The starting design is a 64-residue minibinder whose three helices and N-terminal loop sit against strands and loops of small ribosomal subunit protein uS17 from Francisella tularensis subsp. tularensis.

Target sequence: MSDKIRLLEGKVSSVAMDKTVVVRAERYVKHPLYGKFVKKTTKYYVHDENNECKEGDVIKFKETRPYSKTKKWCLVDIIHREK

Starting binder: GGPEYTRFELEEMMSIAEVRRKLRIARRMLASGDLSDEDRRDYRDNLRAFRTILARKLAREANQ

Here is the predicted structure of the unmutated complex.
């Protein structure tokens, strides 16, 4: 088994689009010399079929078959709701 | 660059002992006062991330 579906986690920053949420995901790259991790943030466009997400929600999402050229991620679960 | 990890992946990969070790390192480095602004920001980010990871791992153990 060479590949698996990777779950990502991020905070919803925008819900202005229908059935699509903008999610900011934090990632960490290990620095080889100092034993620290460098935080990087990336925006993802995540499919939310039922418009369940709200700004500030922490969600899990996964890669899926593309809904469009730029939307190839879908909602898996809402982990935490800030409001 | 090198491999990238989410906070979730770090939580699954690292033991409680390893997370505590990273917290100790970050606290030591921040206390030294001999850091660039970039390094200081990175270690502060590390404290925030690993404190959250530790809390979540300890909560999961308590619920077993």
């Amino acid at each position: 088994m060479s590949d698996k579906i990777r779950l990502l986690e991020g905070k919803v920053s925008s819900v202005a689009m229908d059935k699509t949420v903008v999610v900011r995901a934090e990632r960490y790259v290990k620095h080889p010399l100092y034993g620290k991790f460098v935080k990087k943030t990336t925006k993802y466009y995540v499919h939310d079929e039922n418009n369940e997400c709200k700004e500030g929600d922490v969600i899990k999402f996964k890669e899926t078959r593309p809904y469009s050229k730029t939307k190839k991620w879908c909602l898996v679960d809402i982990i935490h709701r800030e409001k | 660059g090198g491999p990238e990890y989410t906070r979730f992946e770090l939580e699954e990969m690292m033991s409680i002992a390893e997370v505590r070790r990273k917290l100790r390192i970050a606290r030591r480095m921040l206390a030294s006062g001999d850091l660039s602004d970039e390094d200081r920001r990175d270690y502060r980010d590390n404290l925030r991330a690993f404190r959250t990871i530790l809390a979540r791992k300890l909560a999961r153990e308590a619920n077993q």

Every structure and binding outcome here is a prediction, with no measurement behind it.

Binder Y5 pairs backbone to backbone with target Y28, while binder L10, N46, A49 and F50 cover the aromatic patch formed by target Y28 and F37. Salt bridges surround this patch: acidic binder residues meet target R6, R27, K36 and K39, and binder arginines meet target E9 and E26. Each candidate is built on the working design, the best so far, and compared with it. All replacements are in the binder.

The first candidate is K22R/T52I/I53V. K22, in helix 2, hydrogen-bonds to the backbone of target G35, while T52 and I53 in helix 3 have no lasting target contact. Predicted affinity decreases, and the starting design stays. The candidate has no reliable bound position, so contacts cannot show which replacement is responsible.

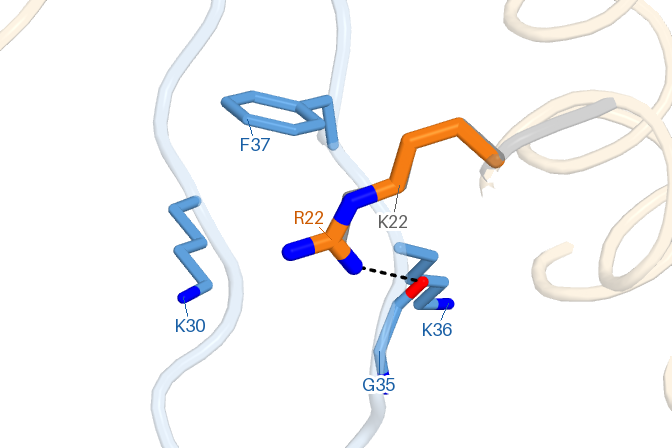
K22R with target K30, G35, K36 and F37, the previous binder overlaid on the new pose (old side chain gray, new orange, target residues blue). In every panel, a dashed line is a polar contact in that particular model; the text counts only contacts that most of the models share.

Next comes E11T/K22F/L35V. Of the original residues only K22 engages the target, at G35; E11 in helix 1 and L35 in a loop have no steady partner. Computed binding goes up slightly, and this becomes the working design. F22 lies against target G35, K36 and F37, while T11 and V35 remain off the interface. Binder R7 also gains a hydrogen bond to target Y28, though binder F8 loses target K60. An uncharged ring plausibly suits this aromatic, lysine-rich stretch better than another positive charge, but its effect is not isolated.

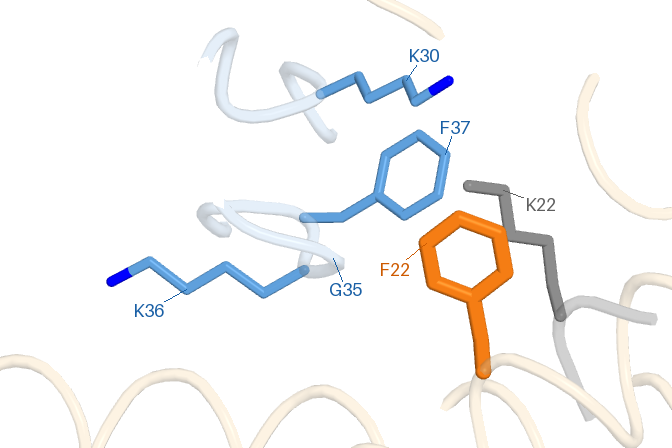
K22F with target K30, G35, K36 and F37.

R7K/F22V/D39Q alters all three helices. R7 pairs with target E26 and hydrogen-bonds to target Y28, F22 covers target G35 through F37, and D39 forms a salt bridge with target K36. The combination is predicted to be neutral and is not kept. K7 rests on target Y28, V22 still reaches target F37, and Q39 only grazes the surface. New contacts, including a salt bridge from binder R56 to target E9, may offset the losses.

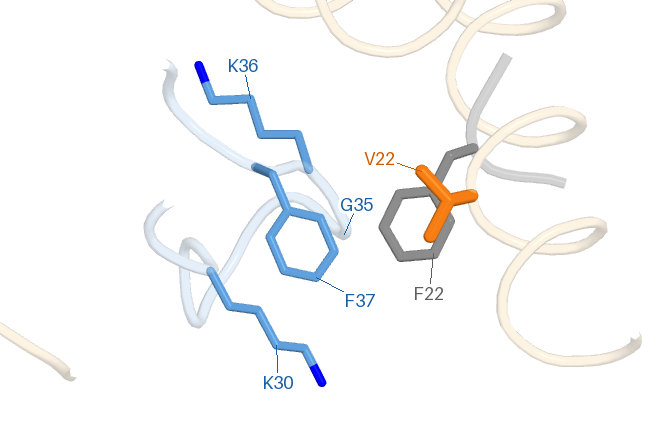
F22V with target K30, G35, K36 and F37.

In T6S/M14Y/E61A, loop residue T6 initially brushes target E9, E26 and Y28, loop residue M14 just reaches target F37, and E61 in helix 3 has no steady contact. Predicted affinity increases, and all three replacements carry forward. S6 hydrogen-bonds to the backbone of target L7 and sits against target L8, while Y14 meets target F37. Binder F8 now contacts target L7, L8 and K60. The smaller serine may let the loop settle against the strand as the tyrosine adds aromatic packing, although their contributions cannot be separated.

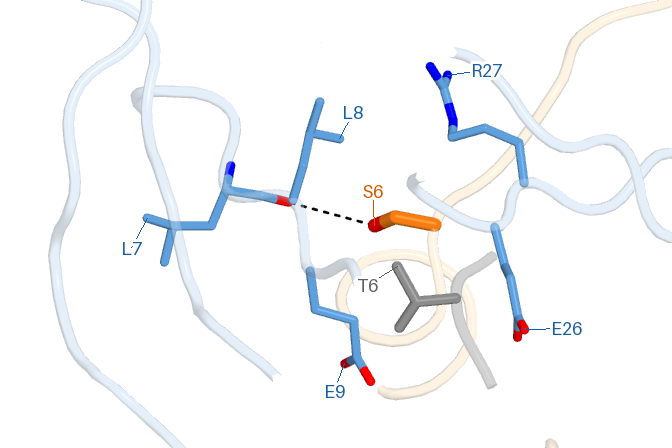
T6S with target L7, L8, E9, E26 and R27.

S6R/F22K replaces the serine bonded to target L7 and the ring that now spans target Y34, G35 and F37. It is expected to hurt binding severely and is dropped. No dependable pose emerges. Both replacements bring long, positive side chains toward an already basic surface, so crowding and repulsion are plausible. The starting design docks with K22, however, so lysine there does not rule out a modelled complex.

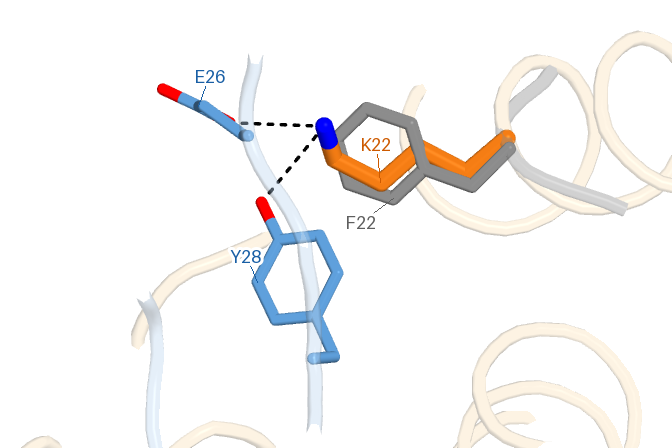
F22K with target E26 and Y28, the previous binder overlaid on the new pose.

The next candidate is E4Q/S6D/D42F. Loop residue E4 has a backbone hydrogen bond with target R6 and touches target R27 and V29. S6 meets target L7 and L8, and D42 in helix 3 pairs with target K36. Computed binding goes down sharply, leaving the working design in place. The binder cannot be placed with confidence. Possible causes include a charge at the snug position 6 and the removal of an acid facing lysine.

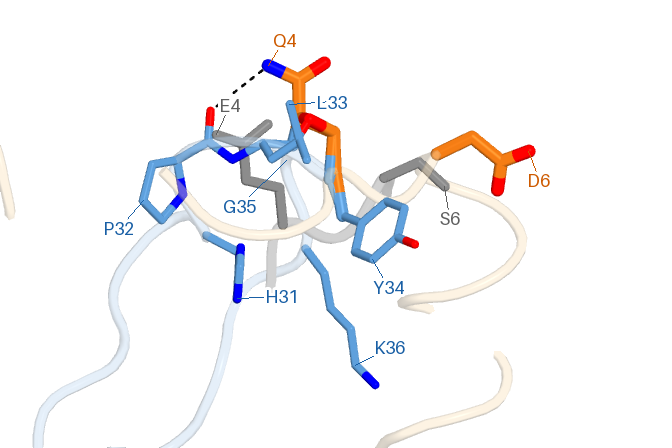
E4Q/S6D with target H31 through K36, the previous binder overlaid on the new pose.

F22Q/T52I/I53V changes the ring lying on target Y34, G35 and F37, plus two helix 3 residues without steady contacts. The set is predicted to be strongly deleterious and is discarded. Its docking is uncertain. Polar glutamine may be a poor substitute for hydrophobic packing, but the first candidate also carries T52I/I53V, so that pair is suspect too.

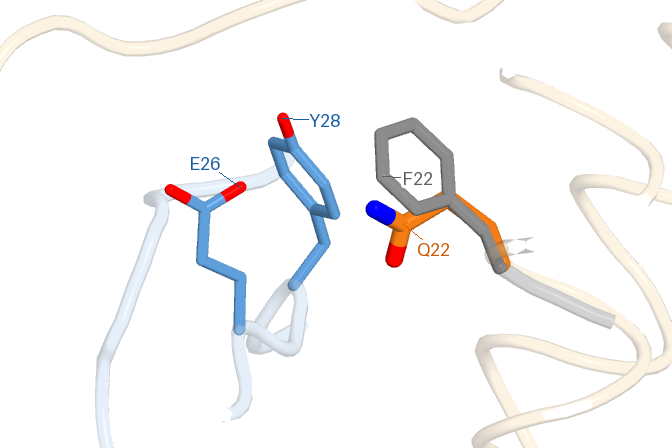
F22Q with target E26 and Y28, the previous binder overlaid on the new pose.

E9D/A49L shortens the helix 1 acid that pairs with target R6 and enlarges the helix 3 alanine resting on target Y28. Predicted affinity decreases greatly, and neither replacement is kept. There is no trustworthy pose to inspect. Aspartate may fall short of the arginine, or leucine may overfill the space beside the tyrosine.

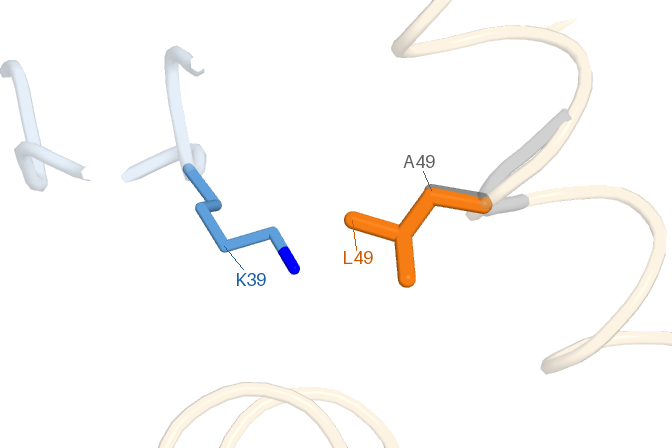
A49L with target K39, the previous binder overlaid on the new pose.

Y43D/A49V acts on helix 3, where Y43 lies along target K36 and A49 touches target Y28. This pair is expected to hurt, so the working design stands. V49 still contacts target Y28, but D43 hardly reaches target K36 despite its complementary charge. Farther away, binder E4 and S6 lose their hydrogen bonds to target R6 and L7. Lost tyrosine packing or added bulk at position 49 may shift the whole binder.

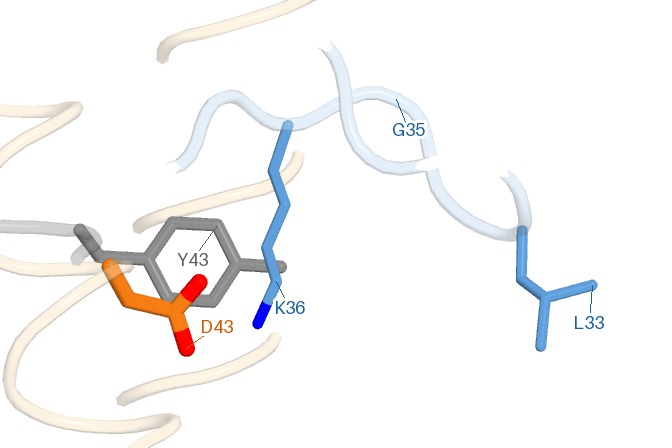
Y43D with target L33, G35 and K36.

With Y5I/R7N/F50M, three interface residues change. Y5 pairs with the backbone of target Y28, R7 contacts target E9, E26 and Y28, and F50 in helix 3 leans on target F37. Computed binding goes down steeply, and the candidate is set aside. No clear binding mode is found. Asparagine lacks arginine's reach and charge, and two aromatic rings disappear; any of these changes could matter.

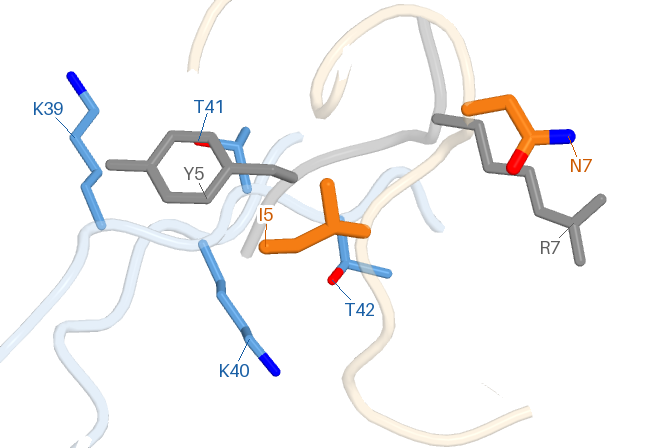
Y5I/R7N with target K39, K40, T41 and T42, the previous binder overlaid on the new pose.

I53V/R60Q involves two helix 3 residues, neither in steady contact with the target. The pair is predicted to be beneficial and enters the working design. V53 and Q60 also stay off the interface. Binder E4 gains contact with target K40, while binder R7 loses its salt bridge to target E26 and its hydrogen bond to target Y28. These contacts do not explain the gain. I53V is at least tolerated here, which points toward T52I or position 22 as the trouble in the earlier candidates containing it.

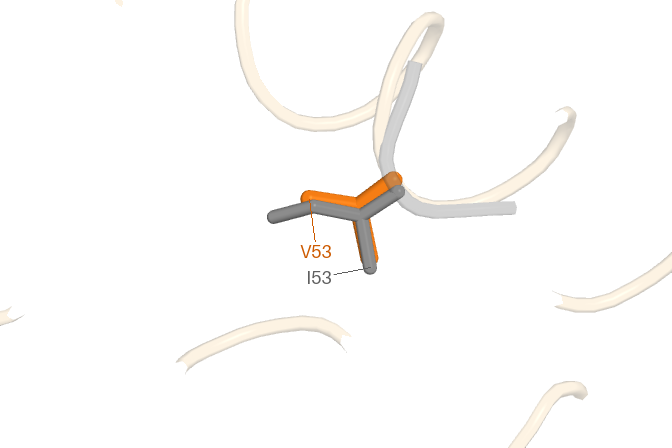
I53V, with no target residue near enough to draw.

E4W/Y5I/F8G remodels the N-terminal segment. E4 contacts target R6, R27, V29 and K40, Y5 pairs with target Y28, and F8 in helix 1 nestles among target L7, L8, E9, K60 and I79. Predicted affinity decreases by a wide margin, and the working design is unchanged. The pose is unresolved. Glycine would empty the site F8 fills and could loosen the helix, though the two loop replacements may contribute.

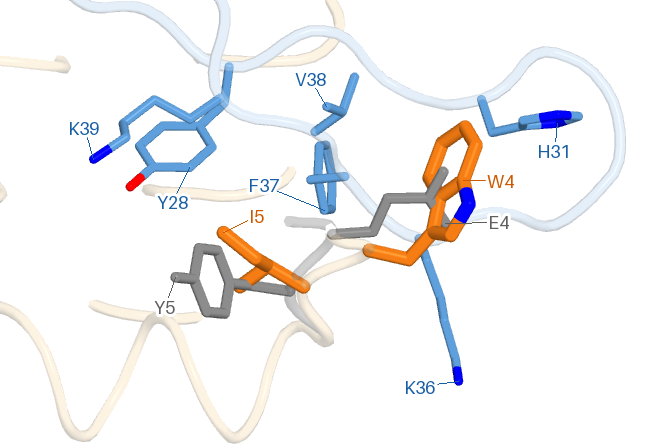
E4W/Y5I with target Y28, H31 and K36 through K39, the previous binder overlaid on the new pose.

L10Y/D39Y puts tyrosine where L10 in helix 1 touches target Y28 and where D39 pairs with target K36. It is expected to hurt considerably and is not adopted. With no credible pose, the cause is conjecture: a ring may be too large at position 10. Losing the salt bridge seems insufficient alone, since the candidate containing D39Q comes out neutral.

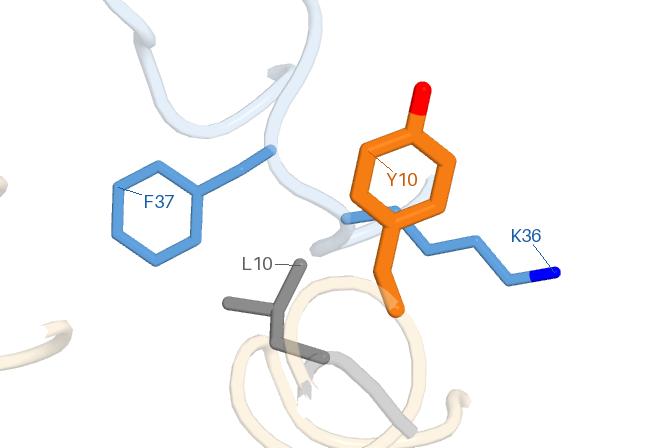
L10Y with target K36 and F37, the previous binder overlaid on the new pose.

In P3M/D42I/R56M, loop residue P3 skims target Y28 and V29, while D42 and R56 in helix 3 form salt bridges with target K36 and E9, respectively. Computed binding is about level, and the working design is retained. I42 keeps contact with target K36, M56 leaves the interface and M3 remains peripheral. Binder R21 gains a hydrogen bond to target Y34 as binder E4 loses its backbone hydrogen bonds. The two salt bridges appear dispensable in this combination.

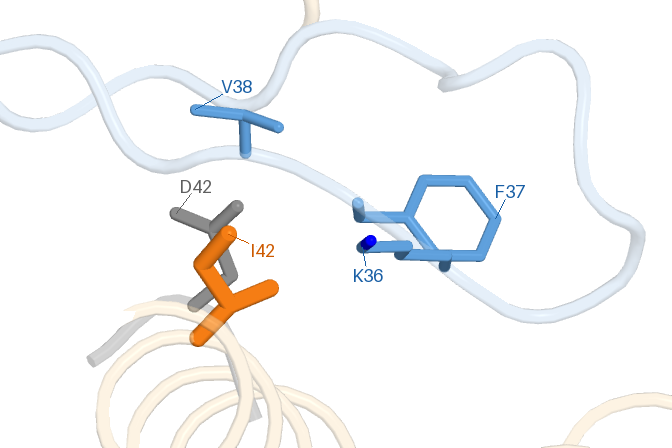
D42I with target K36, F37 and V38.

The best design overall carries T6S/E11T/M14Y/K22F/L35V/I53V/R60Q/E61A. Its predicted binding is far better than that of the starting design, and its interface is modelled with moderate confidence.

Final binder: GGPEYSRFELTEMYSIAEVRRFLRIARRMLASGDVSDEDRRDYRDNLRAFRTVLARKLAQAANQ

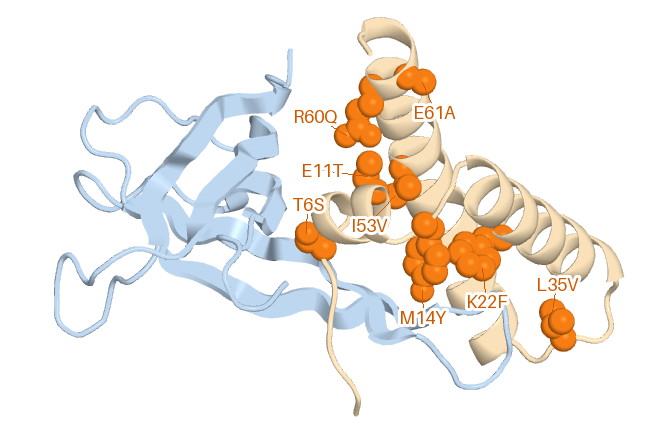
The final complex, with the target pale blue, the binder pale orange and side chains that differ from the start as orange spheres.

Because the replacements come in groups, preferences at single positions are inferences. Along the target's strands, the predictions favor backbone hydrogen bonding by binder residues 4 to 6, a small polar side chain at 6, and phenylalanine at 8 against target L7, L8 and I79. Around target Y28, Y34 and F37 they favor hydrophobic cover from the binder: leucine at 10, aromatic rings at 14 and 50, phenylalanine or perhaps valine at 22, and a small alanine at 49. Binder Y43 against target K36 and binder E9 opposite target R6 appear worth keeping, whereas the salt bridges from binder positions 39, 42 and 56 look negotiable. The predictions disfavor combinations that put charge at binder position 6, glycine at 8, polar side chains at 22, or extra bulk at 10 and 49.